Client: What is the target, and where does the binder sit?

Consultant: It is bacterial uS7, a protein of the small ribosomal subunit. The site is a helical stretch near the C-terminus, together with neighbouring strands.

Client: Here is the target sequence: MPRRRKIAKRIVPGDPIHNSIHVQMLINKVMMHGKKSVAENIVYRALDVAAQRLNREPVDLFEQVLRNSSPTIEVRPKRVGGSTYQVPVEVKSDRRIALAIRWLLTAARGRSGKPMHERLALELVDAFNNTGATVKRREEVHRMAEANRAFSHYARF

And the starting nanobody: EVQLVESGGGLVQPGGSLRLSCAASGFTFRLAAMAWFRQAPGKEREFVAESLTRDYMNYGASVVGRFTMSRDDSKNTVYLQMNSLRAEDTAVYYCAAARRTRSGTFRVYWGQGTLVTVSS

Predicted starting complex, target first:
């Protein structure tokens, strides 16, 4: 009898309230020093505040925020012959969500004068409305990649 | 109307230096990617340098380590510092801007160019 079959790589379970993988990823990224209940409180309060202001379900608004904040292309360093060049590359699906969450939290943490759950709620509302620092970061990343591609049409390499 | 005006070209000896400038108007400069290209007589246009943002620069292989691009968003101007110039750097140098149009596509705009001659 084999002792144990090999276990597949662990997946992120859904969050306790909405059973959403993406909400759980946000909780995990907010979490500091293993304090999961504090991170859950911050995220759920932020989602509730944003949901009330937007008149939307919490998970539905968050999925729209991710759609508005996720990049599809970026520039990345590539080494060729001992030199490093910035080149446009498509962003894979897992990285798209990870980047959107990172930028959302960076933007929320950059706000001042409010508790974290209020700062996150304000950024969620802005990103849902396709504005704010999170969405502006995605726009900058896309602009860089698209401009690099546009110039390469006129370049001889 | 987009306008790009290059200046600073001229005659210089091999091993010398020049600084080119490009004054830009007619668009939101801080949102545009800027570039330098060059064209020697009878040759195809060659990429020299680009500034995707203030902090992201790329250089053509033939100029990396010798040329430095910079931008000043307050003056709507880009610069190309050219050091250790060689005869093969002789060309007309063009400033270019890439910006998103209303249709959502990127379009490239060109200046008229400034001549750089590297000769003894």
């Amino acid at each position: 009898m084999p002792r144990r079959r090999k276990i597949a790589k662990r997946i992120v379970p859904g969050d306790p309230i909405h059973n959403s993988i993406h909400v759980q990823m946000l909780i995990n990224k907010v979490m500091m020093h293993g304090k999961k209940s504090v991170a859950e409180n911050i995220v759920y309060r932020a989602l509730d505040v944003a949901a009330q202001r937007l008149n939307r379900e919490p998970v539905d608004l968050f999925e729209q925020v991710l759609r508005n904040s996720s990049p599809t292309i970026e520039v990345r360093p590539k080494r060729v012959g001992g030199s490093t060049y910035q080149v446009p590359v498509e962003v894979k699906s897992d990285r798209r969500i990870a980047l959107a969450i990172r930028w959302l939290l960076t933007a929320a943490r950059g706000r001042s004068g409010k508790p974290m759950h209020e700062r996150l709620a304000l950024e969620l509302v802005d990103a849902f409305n396709n504005t704010g620092a999170t969405v502006k970061r995605r726009e900058e990343v896309h602009r860089m990649a698209e401009a690099n591609r546009a110039f390469s049409h006129y370049a001889r390499f | 109307e987009v306008q790009l005006v290059e200046s600073g070209g001229g005659l210089v000896q091999p091993g010398g230096s020049l600084r080119l400038s490009c004054a830009a108007s007619g668009f939101t400069f801080r949102l545009a990617a800027m570039a330098w290209f060059r064209q020697a007589p009878g040759k195809e246009r060659e990429f020299v340098a680009e500034s995707l943002t203030r902090d992201y620069m790329n250089y053509g292989a033939s100029v990396v380590g010798r040329f430095t691009m910079s931008r000043d968003d307050s003056k709507n101007t880009v610069y190309l510092q050219m050091n250790s110039l060689r005869a093969e750097d002789t060309a007309v140098y063009y400033c270019a801007a890439a910006r998103r149009t209303r249709s959502g596509t990127f379009r490239v705009y060109w200046g008229q160019g400034t001549l750089v001659t590297v000769s003894s």

Consultant: Numbering runs sequentially along each chain, with no antibody scheme. All structures and rankings here are computed, and none has been tested by experiment. Each candidate is compared with the reference, the best design so far.

Client: The first candidate is L31V/L52I. The binder's Leu31 in CDR1 grazes target Arg143, and Leu52 in CDR2 rests on target Met144.

Consultant: It ranks worse than the start, with no reliable pose. Both new side chains branch close to the backbone, which may fit poorly, but either could be responsible.

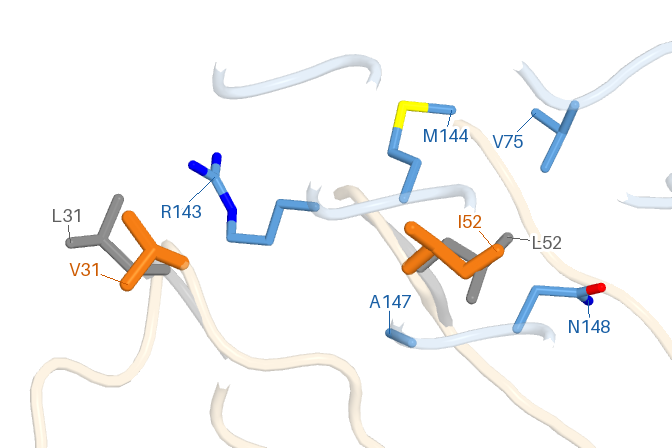
L31V/L52I near target Arg143 and Met144, with old side chains gray, new ones orange and target residues blue. These views use one predicted model apiece and draw its polar contacts as dashes; only those that persist from model to model count as bonds in the text.

Client: What about E50D/L52V? Glu50 in CDR2 hydrogen-bonds to target Asn148, beside Leu52's contact with Met144.

Consultant: This scores below the reference, and its placement is uncertain. Both swaps shorten a side chain, so they may fall short of their partners.

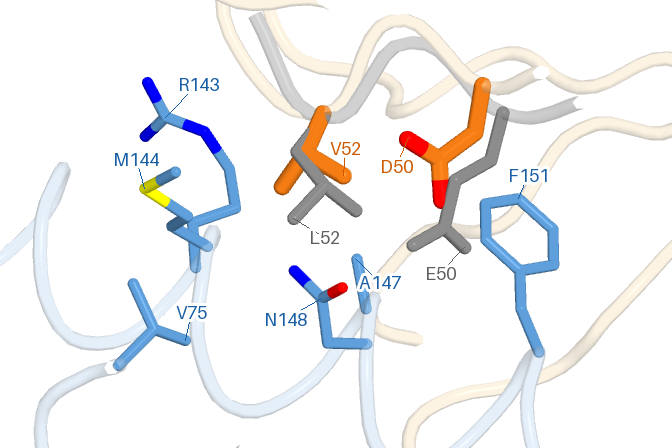
E50D/L52V with target Met144 and Asn148.

Client: And L31F/A33T, both in CDR1? Leu31 brushes target Arg143, and Ala33 lies against target Phe151.

Consultant: The pair ranks worse. No dependable pose emerges, so the contacts cannot say why.

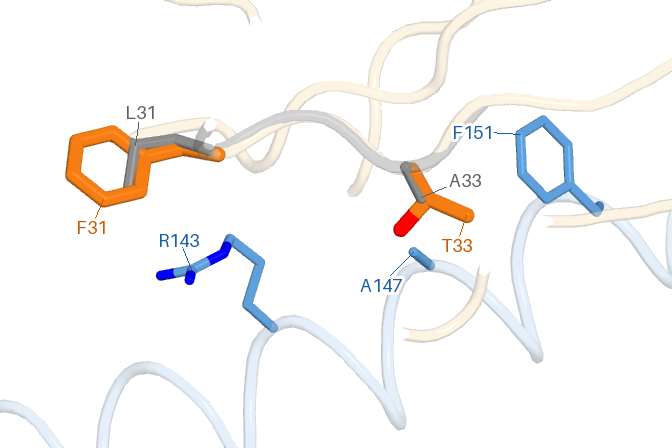
L31F/A33T with target Arg143, Ala147 and Phe151.

Client: M34L/L52T changes CDR1's Met34, at the edge of target Phe151, and Leu52 on Met144.

Consultant: It falls below the reference, without a trustworthy pose. Threonine is shorter and more polar than leucine, plausibly a poor partner for methionine, though M34L may contribute.

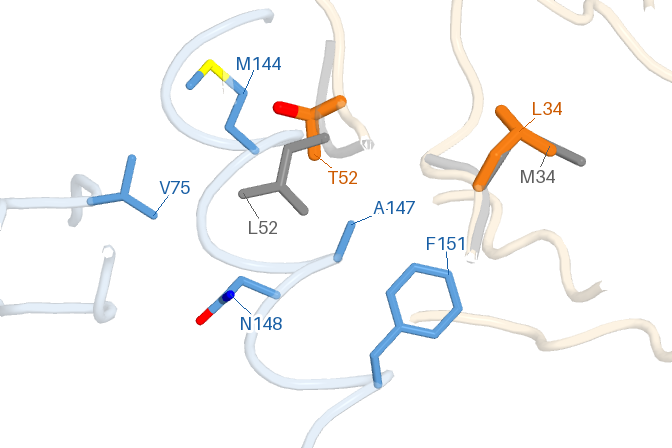
M34L/L52T with target Met144 and Phe151.

Client: How does A35L/F106Y fare? Ala35 in CDR1 touches target Phe151, while Phe106 in CDR3 covers target Glu146, Ala147 and Ala150.

Consultant: Far worse, and the binder finds no convincing position. Leucine may crowd Phe151, or tyrosine's hydroxyl may be awkward to accommodate.

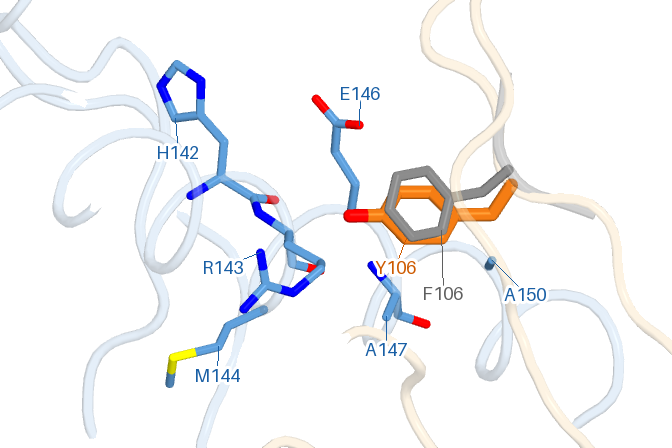
F106Y with target Glu146, Ala147 and Ala150.

Client: Take E50Q/N58L, in CDR2. Glu50 bonds to target Asn148, and Asn58 only skims target Gln86.

Consultant: This ranks better and becomes the reference. Gln50 hydrogen-bonds to the backbone of target Met144 and nestles against Met144, Asn148 and Phe151. Leu58 meets target Val75 and Gln86, and the binder's Ala61 now reaches Thr84. A neutral amide is probably easier to bury than a charge, and leucine adds nonpolar contact with the strands. Either or both could explain the gain.

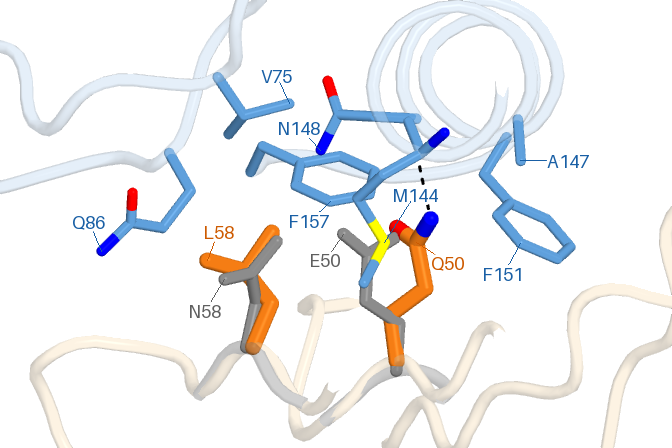
E50Q/N58L with target Val75, Gln86, Met144 and Asn148.

Client: What happens with A33F/A35F? Ala33 now lightly touches target Ala147 and Phe151, and Ala35 sits against Phe151.

Consultant: It scores far below the reference, with no credible pose. The rings probably overfill the space. Both enlargements at 35 come with large drops, although neither is tested alone.

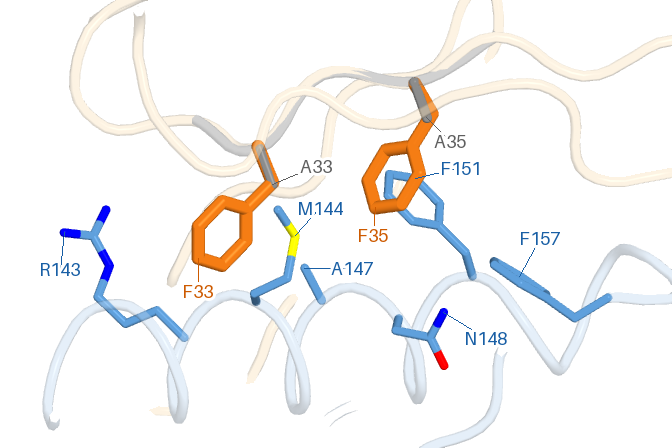
A33F/A35F with target Ala147 and Phe151.

Client: Consider L52S/L58G. Leu52 lies across target Glu140, Arg143 and Met144, and Leu58 against Val75 and Gln86.

Consultant: That ranks worse. Ser52 makes only glancing contacts, Met144 among them, and Gly58 just brushes target Thr84 and Gln86. The binder's Ala33 settles on Phe151, but Gln50 loses that ring and Tyr56 loses Met144. Removing the leucines probably hollows out the interface.

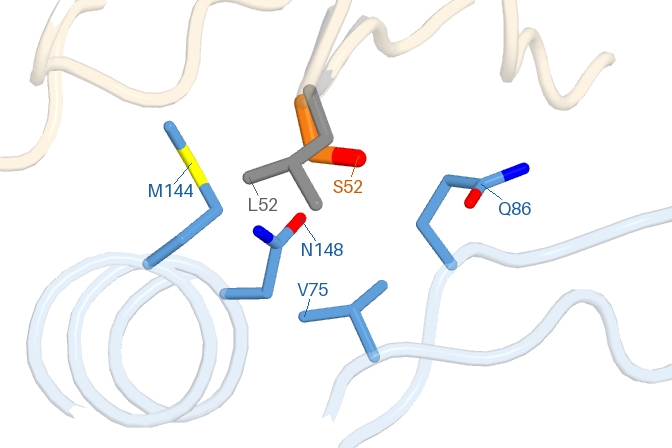
L52S with target Val75, Gln86, Met144 and Asn148.

Client: And A33L/A98V? Ala33 grazes target Ala147 and Phe151, and Ala98 in CDR3 rests on Phe151.

Consultant: It scores above the reference and replaces it. Leu33 reaches target Met144 and Ala147, while Val98 contacts Ala147 and Phe151. The pose shifts: Gln50 trades its Met144 backbone bond and its packing against Asn148 and Phe151 for a hydrogen bond to Asn148, and framework Trp110 gains Phe151. Moderate nonpolar growth seems to fill the room around little Ala147.

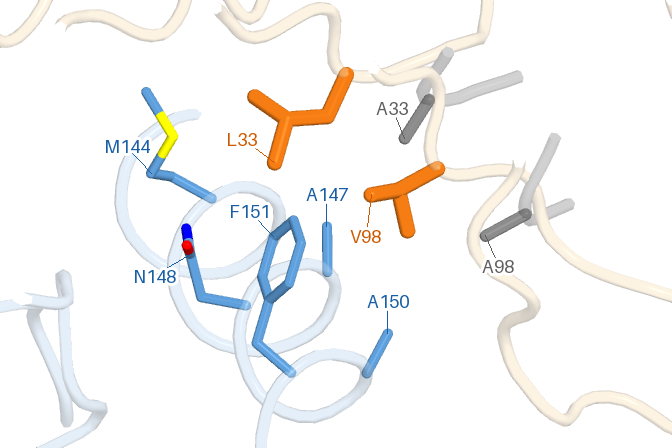
A33L/A98V with target Met144, Ala147 and Phe151.

Client: R100G/F106S changes CDR3. Arg100 now makes slight contact with target Glu146, and Phe106 covers Glu146 and Ala147.

Consultant: The candidate ranks far worse and cannot be placed reliably. Losing the ring probably uncovers the helix, and glycine may loosen the loop.

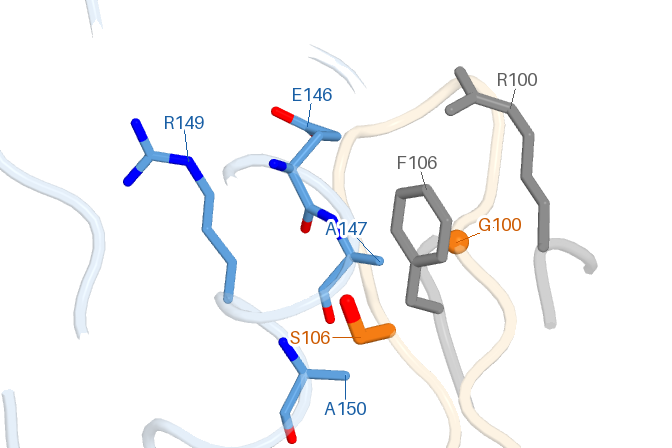
R100G/F106S with target Glu146, Ala147 and Ala150.

Client: What of Q50Y/R100F? Gln50 touches target Gln86 and Met144 and bonds to Asn148, while Arg100 skims Glu146.

Consultant: It lands far below the reference, with its pose unresolved. Tyrosine may be too bulky for glutamine's niche, and phenylalanine offers no positive charge near Glu146.

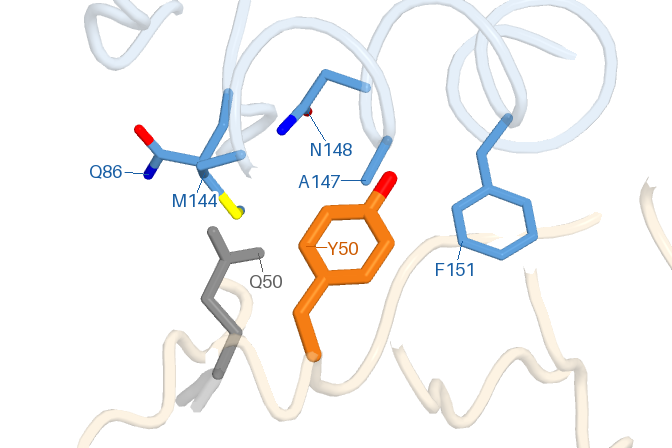
Q50Y with target Gln86, Met144 and Asn148.

Client: How about T53N/F106W? Thr53 in CDR2 just reaches target Glu140, and Phe106 lies on Glu146 and Ala147.

Consultant: This ranks better, so both swaps carry forward. Asn53 hydrogen-bonds to Glu140, and Trp106 extends over target Ala150 too. An amide donor suits a carboxylate, and small alanines leave room for a broad ring, so both may help.

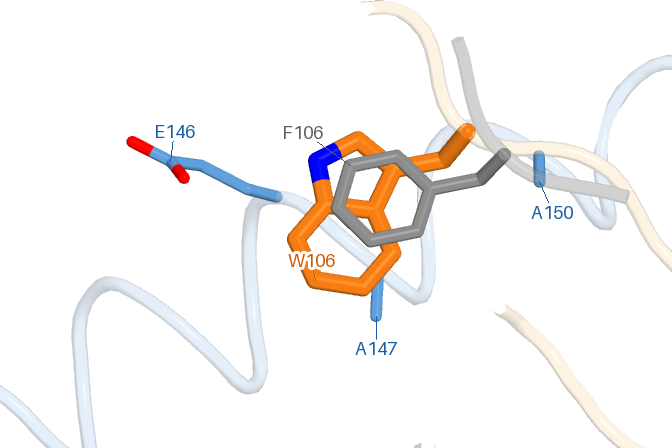
F106W with target Glu146, Ala147 and Ala150.

Client: Then L33V/Y56N. Leu33 touches target Met144 and Ala147, and Tyr56 in CDR2 spans Arg137, Glu140, Val141 and Met144.

Consultant: It scores far below the reference. Val33 keeps only Ala147, Asn56 retains faint contacts, and Gln50 loses target Gln86. Both swaps withdraw cover from Met144, a likely cause.

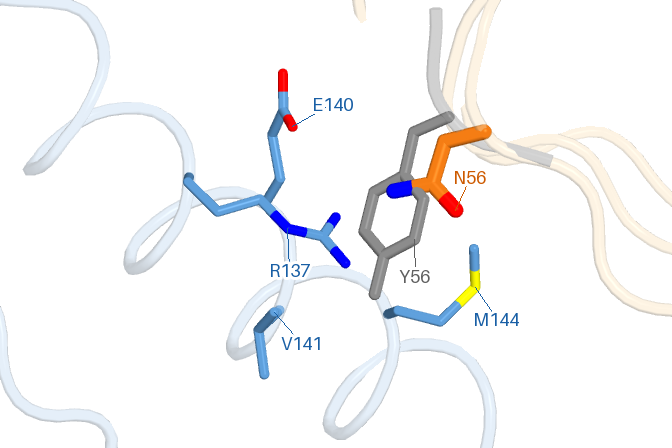
Y56N with target Arg137, Glu140, Val141 and Met144.

Client: And L31D/R99I? Neither Leu31 nor CDR3's Arg99 has a lasting target contact in this reference.

Consultant: The pair ranks better and is the new reference. Asp31 makes a backbone hydrogen bond with target Arg143, and its negative charge may suit that neighbour. Ile99 stays off the target, so contacts do not explain any part it plays.

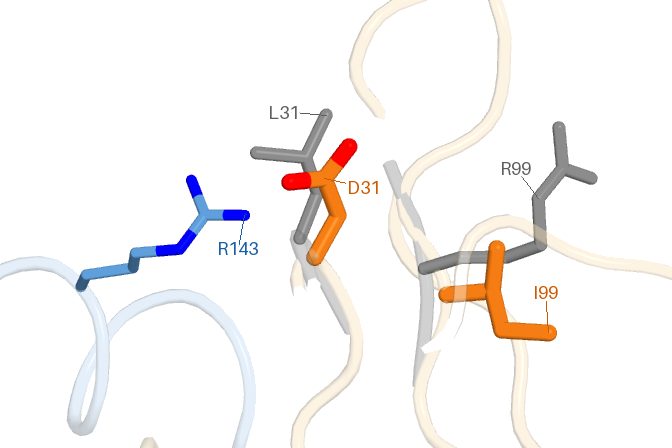
L31D/R99I with target Arg143.

Client: What does Q50E/Y56H do? Gln50 contacts target Gln86, Met144 and Asn148, and Tyr56 covers Arg137, Glu140, Val141 and Met144.

Consultant: It ranks far worse. Glu50 keeps glutamine's contacts, including the Asn148 bond. His56 bonds to Arg137 and touches Met144, but no longer covers Glu140 or Val141. The binder's Leu52 loses Met144, while Arg100 moves clear of like-charged Arg143. Reduced packing or a partly buried charge at 50 probably outweighs the new bond.

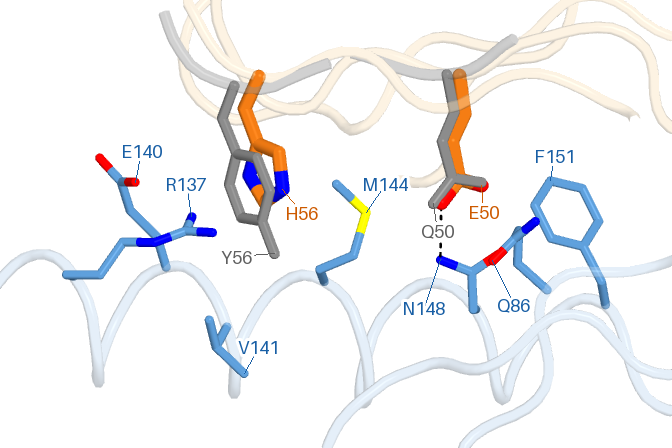
Q50E/Y56H with target Arg137, Met144 and Asn148.

Client: Which design is best overall?

Consultant: The one carrying L31D/A33L/E50Q/T53N/N58L/A98V/R99I/F106W. It ranks far better than the start, and its interface is predicted with confidence.

Its sequence is: EVQLVESGGGLVQPGGSLRLSCAASGFTFRDALMAWFRQAPGKEREFVAQSLNRDYMLYGASVVGRFTMSRDDSKNTVYLQMNSLRAEDTAVYYCAAVIRTRSGTWRVYWGQGTLVTVSS

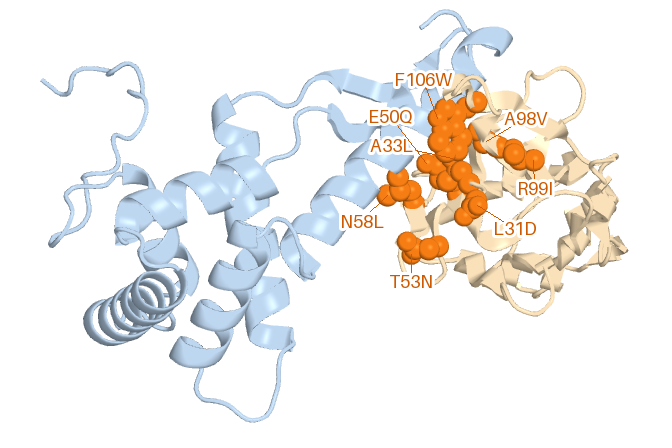
The final complex, with the target pale blue, the binder pale orange and side chains that differ from the start as orange spheres.

Client: So what does this target want from a binder?

Consultant: The predictions favor nonpolar cover over target Met144, Ala147 and Phe151. On the binder, Leu33, Leu52, Tyr56 and Leu58 surround Met144. Val98 and Trp106 cover Ala147, while Phe37, Val108 and Trp110 meet Phe151, the latter two also reaching Tyr154.

Polar partners complete the fit: a neutral amide at binder position 50 for target Asn148, Asn53 for Glu140, Asp31 beside Arg143, and Arg100 for Glu146, despite nearby Arg143. Framework Glu44, Arg45 and Phe47 hydrogen-bond to the target strand at Ser83 and Thr84.

The predictions argue against enlarging Ala35, putting a ring at 33, replacing Leu52 with shorter or beta-branched residues, shrinking 56 or 106, removing Arg100, and placing an acid or ring at 50. Since every swap comes paired with another, these preferences remain inferences.